# Nanobody design against UPF0235 protein ENS08_13500

The target was UPF0235 protein ENS08_13500, from Chloroflexota.

Target sequence: MAKKEHRFVGGEGGAALAVRITPRARANEIVEVMDNGVVRIRLTASEKGDLNRALIEFLADVLGAPVDRLDIVAGETGREKLVSILDVDAAVVQQRLLNRMSG

Starting nanobody (numbered sequentially along the chain): EVQLVESGGGQVETGGSLRLSCQASGSISSFNIMAWFRQRPGKEREFVATINSDGSTTTYGSSVKGRFTISRDNAKSTVYLQMNSLKPEDTAVYYCYAVRYFIGSWGQGTQVTVSS

Here is the predicted structure of the unmutated complex.
Amino acid sequence: MAKKEHRFVGGEGGAALAVRITPRARANEIVEVMDNGVVRIRLTASEKGDLNRALIEFLADVLGAPVDRLDIVAGETGREKLVSILDVDAAVVQQRLLNRMSG
Amino acid sequence: EVQLVESGGGQVETGGSLRLSCQASGSISSFNIMAWFRQRPGKEREFVATINSDGSTTTYGSSVKGRFTISRDNAKSTVYLQMNSLKPEDTAVYYCYAVRYFIGSWGQGTQVTVSS
């Protein structure tokens, strides 16, 4: 099994998402961007075993980025997580999230 | 932009305590999640603690839970890390990290050295 390394964005130049997850939902969806900047996300995956992979795959699809640009840097267990996204502007992240919500 | 200034690092004996501070620039409304990470010698940067905007939710890494406490003072735009019962394994550069909407910003780090 390959060793996983967390990627860090020094100074600035990367995007980050603070997310709150509701598992075992009917569909994968972006629910809202809360007033404090937290993104509420529903995932069909359960909390056991697959939630982190499901989150990364869903966000990669939403953002149009390869999965290897995304990493969960905090909250690996639990429903509140920080996700680092390499080589993506924050403005692009915002546009993609908003477009997915209004779908 | 968010600028982060850490302070409070230093050398301490095993079993001792230390408090780190991280002051963020900008208005209080630009402030949504603050966190501490650390990088131990020869290791990758790892998660230590997070605190949400109003301080109502905190999360800790398993190796520090029960020993470290994160808190914040929103009037001063400052987050703290109280480190108790320190062990040599806690020796690391400690980094402050802040998320403002979709932008993650790192501080420059402060060295903590725990001697046996």

Every structure and binding outcome described here was computed, not measured.

## G104P

Gly104 in the binder's CDR3 had no assignable contacts, since the starting design lacked a reliable pose. Proline here was predicted to boost binding, and the variant became the current lead. Pro104 rested against the target's Ala15 and Ala16, and its ring probably both stiffened the loop and covered these small strand residues.

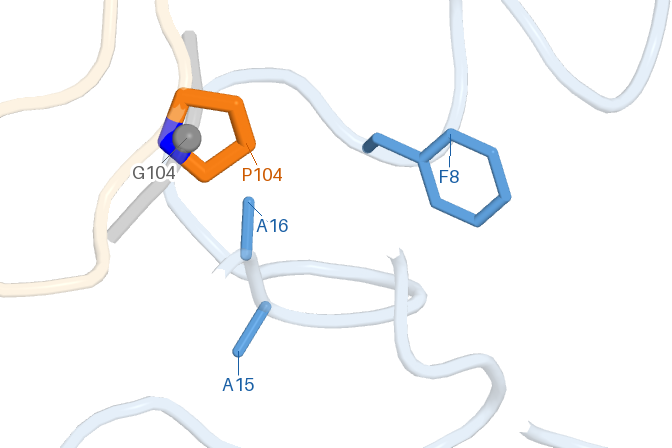
G104P near target Phe8, Ala15 and Ala16, with the old side chain in gray, the new one in orange and target residues in blue. Here and below, any dashes link polar atoms that lie close in one sampled model; the text goes by what most predictions agree on, which may be fewer bonds.

## Y97E and F102L

In CDR3, Tyr97 packed against target Leu82. Phe102 shared a backbone hydrogen bond with target Ala16 and lay among Leu17, Val33, Val39, Ala90, Val93, Gln94 and Leu97. Predicted affinity fell sharply with the two mutations. No credible pose remained, and either lost aromatic ring could have been responsible.

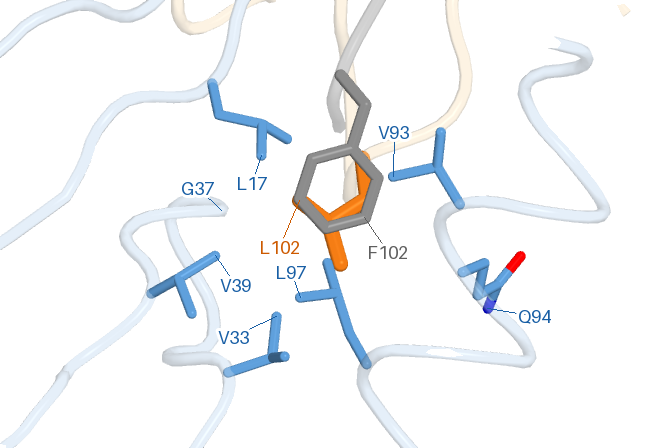
F102L amid target Leu17, Val39, Val93 and Leu97.

## Y97A and V99F

This variant trimmed Tyr97, which touched target Leu82, and enlarged CDR3's Val99, which touched target Ala16. It was predicted to bind far more weakly. The complex could not be modelled reliably, perhaps through lost packing, crowding or both.

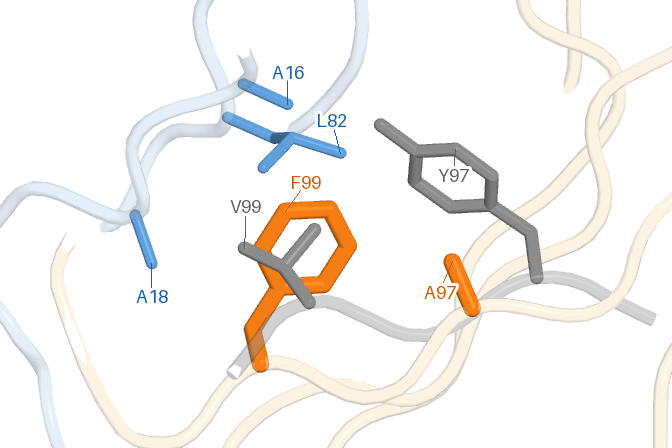
Y97A and V99F with target Ala16, Ala18 and Leu82.

## N32A and G55S

Asn32 in CDR1 lay against target Ala18 and Val38, while Gly55 in CDR2 had no consistent partner. Predicted affinity rose greatly, and both mutations joined G104P in the current lead. Ala32 formed a backbone hydrogen bond with target Asn36 and packed against Gly37, and binder Ile103 reached target Ala90. Ser55 still made no lasting contact. A smaller residue 32 may have let the backbones approach, though neither mutation was tested alone.

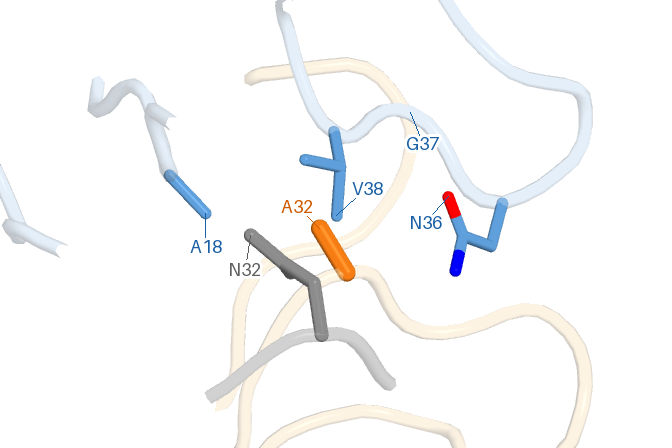
N32A beside target Ala18, Asn36, Gly37 and Val38.

## A32Q and T59H

Ala32 sat against the target's Asn36 and Gly37, and CDR2's Thr59 only grazed target Gly75. Together the mutations were expected to reduce affinity severely. The pose became uncertain; glutamine may have been too long for position 32, but His59 could also have contributed.

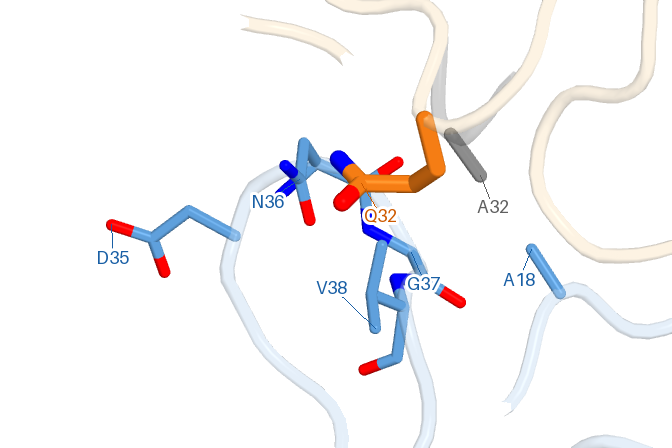
A32Q laid onto the earlier pose, near target Asp35, Asn36 and Gly37.

## P104N

Pro104 covered target Ala15 and Ala16. With asparagine, predicted affinity was much lower. Asn104 merely brushed target Val9, Gly11 and Ala16, and binder Ile103 left target Ala90, although framework Phe37 gained target Leu82. A flexible, polar residue probably held CDR3 in place less well.

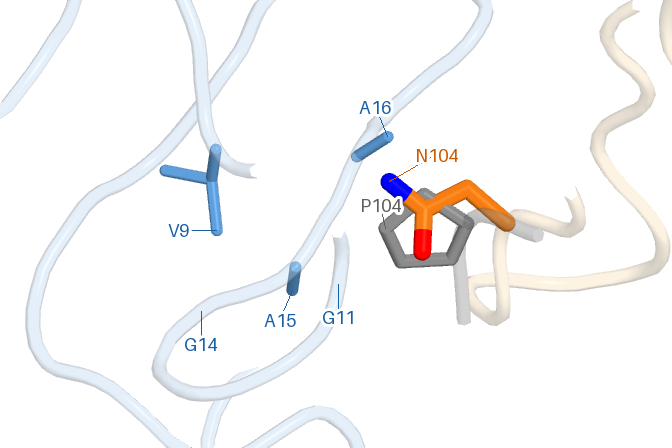
P104N with target Val9, Gly11, Ala15 and Ala16.

## T50R

Thr50 in CDR2 made slight contact with target Ala74. Arginine was predicted to diminish binding greatly. It only skimmed target Glu80, Lys81 and Leu82, forming no salt bridge. Binder Phe37 gained target Leu82, but Ile33 and Thr57 lost their packing on target Ala18 and Glu80, respectively, suggesting that the long side chain disturbed its neighbors.

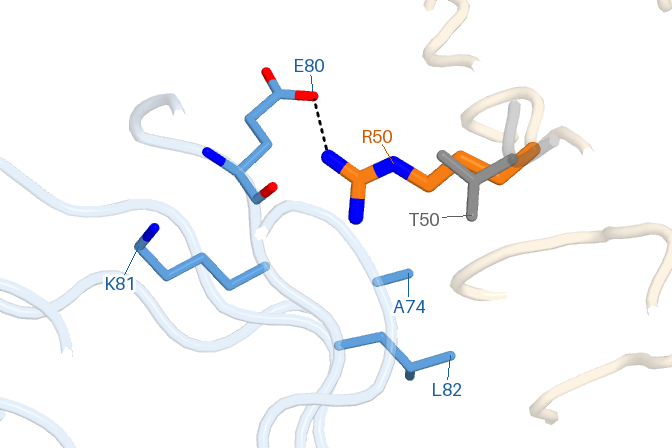
T50R near target Ala74, Glu80, Lys81 and Leu82.

## N52V

Asn52 in CDR2 hydrogen-bonded to target Glu80. Valine left predicted affinity essentially unchanged and was not kept. It touched target Arg20, Val38 and Glu80 only lightly, so the hydrogen bond appeared dispensable.

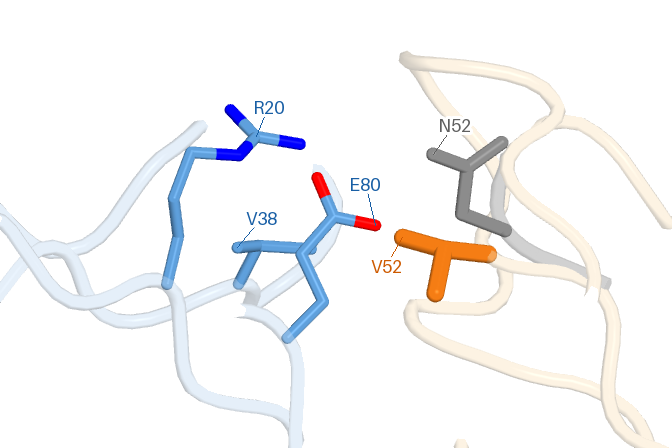
N52V with target Arg20, Val38 and Glu80.

## F102S

In the current lead, Phe102 kept its backbone bond to target Ala16 and nestled among Leu17, Val39, Ala90, Val93, Gln94 and Leu97. The serine variant was predicted to bind much more weakly. The pose shifted, Ser102 found no stable partner, and binder Ile103 lost target Ala90. A small polar group presumably could not anchor the loop in this largely hydrophobic pocket.

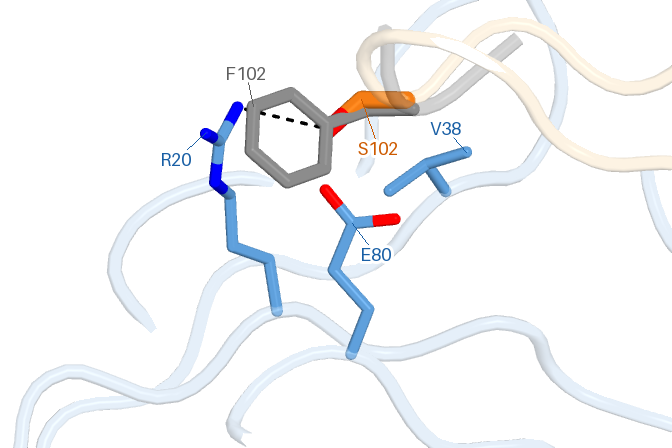
F102S with the old binder laid onto the new pose, near target Arg20, Val38 and Glu80.

## Y97H

Tyr97 leaned on target Leu82. Predicted affinity fell with histidine. His97 hardly reached Leu82, although binder Phe102 picked up target Val33. The smaller, more polar ring was probably a poorer cover for leucine.

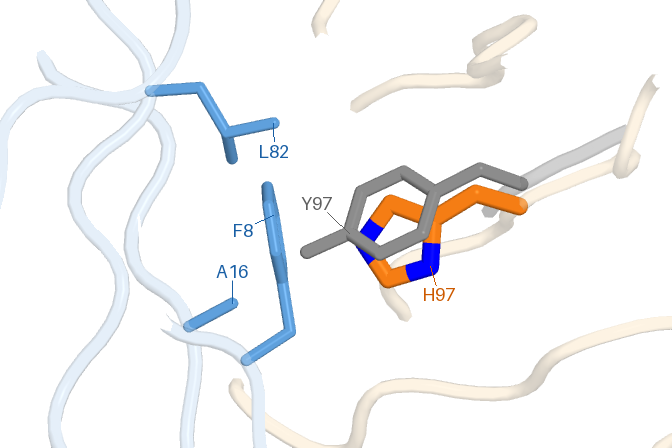
Y97H with target Phe8, Ala16 and Leu82.

## S30G and S53D

Both serines faced target Asn36: Ser30 in CDR1 grazed it, while Ser53 in CDR2 packed against it and formed a hydrogen bond. The pair of mutations was expected to reduce affinity. Gly30 and Asp53 preserved those interactions, so the contacts did not explain the decline.

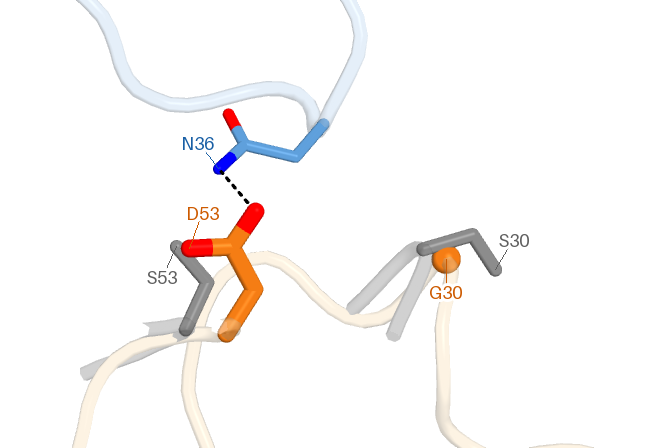
S30G and S53D around target Asn36.

## F102Y

Phe102 filled the pocket between the target's Leu17 strand and Val93 helix. Adding a hydroxyl was predicted to diminish binding. Tyr102 retained the backbone bond and most of the packing but lost target Val39. The ring apparently still fitted, while its polar tip suited the pocket less well.

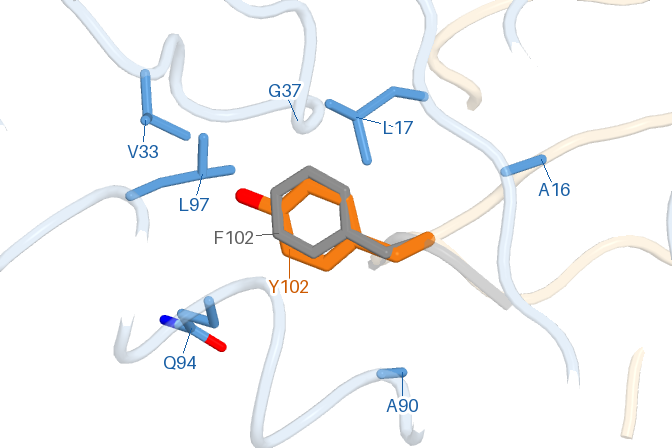
F102Y among target Ala16, Leu17, Ala90, Gln94 and Leu97.

## F102G

Glycine removed the ring that Phe102 set against target Leu17, Val93 and Leu97. Predicted affinity dropped steeply. No dependable pose emerged, consistent with an empty pocket and a looser loop.

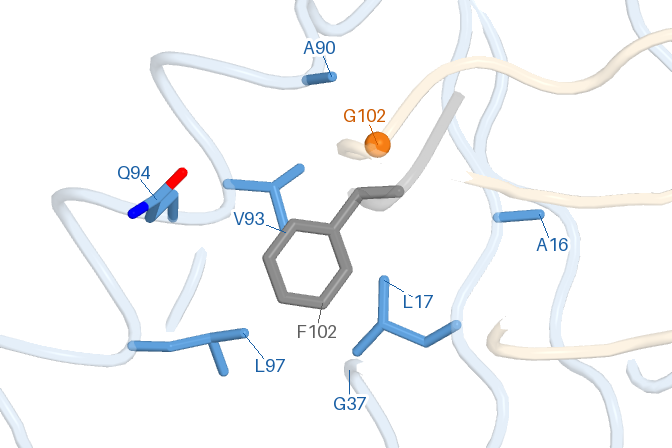
F102G laid onto the earlier pose, near target Leu17, Val93 and Leu97.

## S53N and F102L

Ser53 hydrogen-bonded to target Asn36, and Phe102 occupied the hydrophobic pocket. This variant was predicted to bind far more weakly. Asn53 only brushed Asn36, while Leu102 lost the backbone bond and kept just target Leu17, Val93 and Gln94. Binder Ala32 and Ile103 also lost their packing on target Gly37 and Ala90. Both sites loosened, so the cause could not be assigned from this variant.

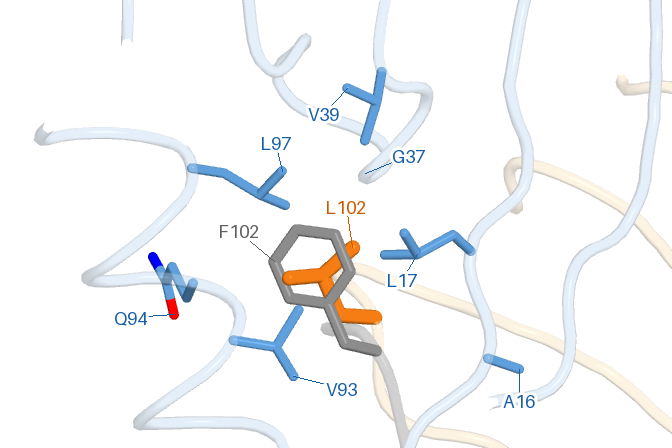
F102L with target Ala16, Leu17, Val93 and Gln94.

## T57S

Thr57 in CDR2 packed against target Glu80. Predicted affinity held about level with serine, and the current lead stayed. Ser57 hydrogen-bonded to Glu80 and binder Phe37 gained target Leu82, which may have offset the lost methyl group.

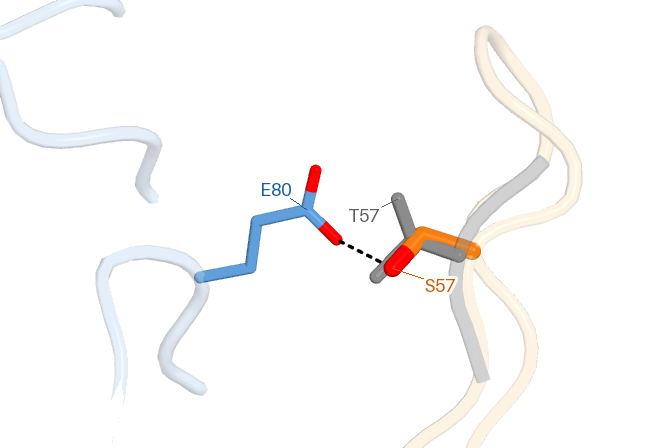
T57S beside target Glu80.

## Y97D

Aspartate replaced the Tyr97 ring that covered target Leu82. Predicted affinity was far lower. The variant had no trustworthy pose, probably because a short, charged side chain was ill suited to a nonpolar contact.

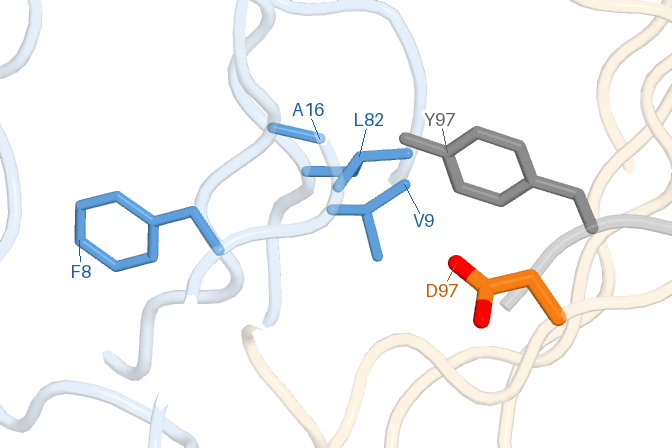
Y97D near target Phe8, Val9, Ala16 and Leu82.

## A32F

Ala32 touched target Gly37 and shared a backbone hydrogen bond with Asn36. Phenylalanine was expected to reduce affinity substantially. Phe32 packed against Asn36 without that bond, and binder Ser53 lost its own bond to Asn36, although Phe102 gained target Val33. The bulky ring likely held the target's loop away.

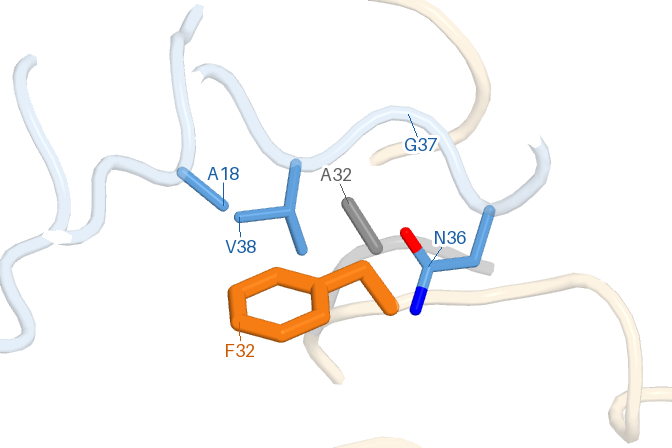
A32F with target Ala18, Asn36, Gly37 and Val38.

## F102L

Here Phe102, which spanned the pocket from target Leu17 to Leu97, became leucine with no accompanying mutation. Predicted affinity fell steeply. No reliable pose was found, suggesting that hydrophobicity without the broad, flat ring was insufficient. This mutation could by itself have accounted for the losses in both earlier pairings.

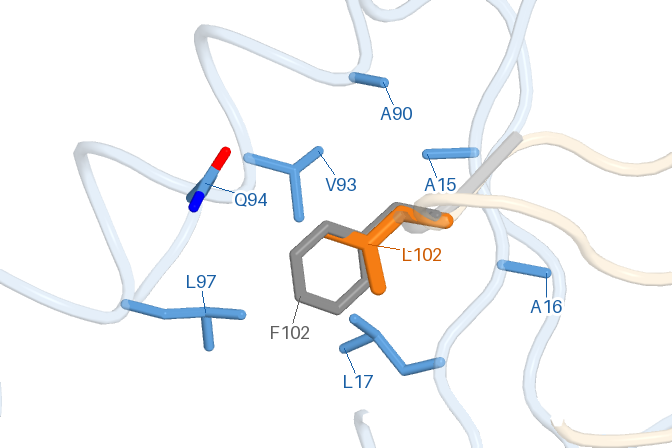
F102L near target Leu17, Ala90, Val93 and Leu97.

## N52F

Asn52 offered target Glu80 a hydrogen bond. The phenylalanine variant was predicted to bind more tightly and became the current lead. Phe52 packed against target Ala18, Glu80 and Lys81. Binder Ser55 now hydrogen-bonded to Glu80, and framework Glu44 and Arg45 reached target His6 and Val9, though Ser53 lost its bond to Asn36. The ring probably covered strand surface that valine had been too short to reach.

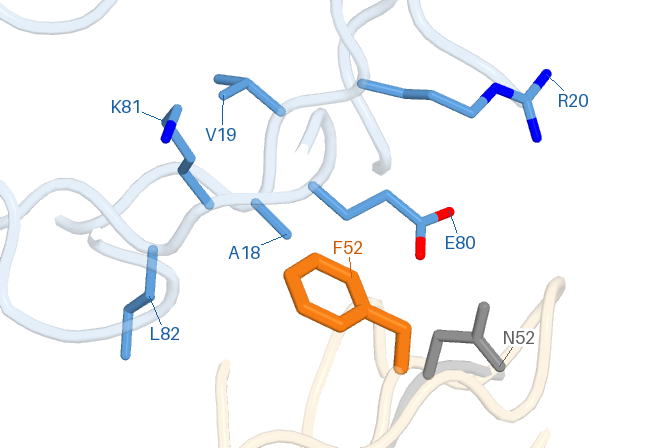
N52F against target Ala18, Glu80 and Lys81.

## The resulting design

The best design overall carried N32A, N52F, G55S and G104P. It had a confidently modelled interface and much higher predicted affinity than the start.

Final sequence: EVQLVESGGGQVETGGSLRLSCQASGSISSFAIMAWFRQRPGKEREFVATIFSDSSTTTYGSSVKGRFTISRDNAKSTVYLQMNSLKPEDTAVYYCYAVRYFIPSWGQGTQVTVSS

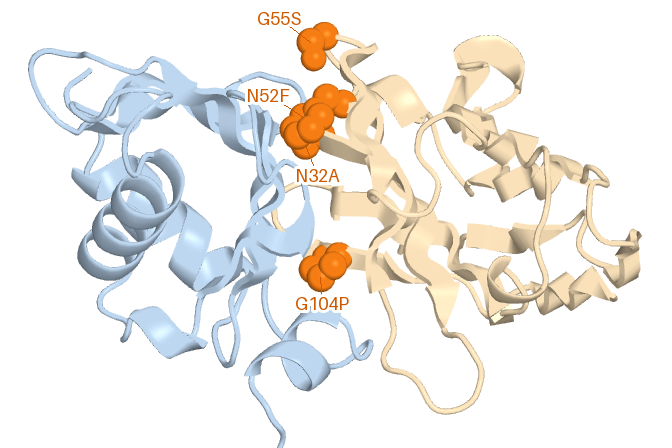
The whole final complex, with the target in pale blue, the binder in pale orange and side chains differing from the start as orange spheres.

## What this target wants from a binder

The predictions favored a CDR3 anchored by Phe102, its backbone paired with target Ala16 and its ring among Leu17, Val39 and the helix bearing Val93 and Leu97. Tyrosine there lowered predicted affinity, and leucine, serine and glycine lowered it much further. Nearby, the preferred residues were a rigid Pro104 over target Ala15 and Ala16 and an aromatic Tyr97 against target Leu82.

In CDR1, the models favored a small residue at 32, letting the backbone meet target Asn36. In CDR2, they favored phenylalanine at 52, with the hydroxyl-bearing Ser55 and Thr57 bonding to target Glu80; serine served about equally at 57. The final model also showed a salt bridge from binder Asp54 to target Arg20 and framework contacts around target Val9, neither probed by mutation.

The predictions argued against bulk at binder position 32, arginine at 50, histidine or aspartate at 97, asparagine at 104 and any tested replacement of Phe102.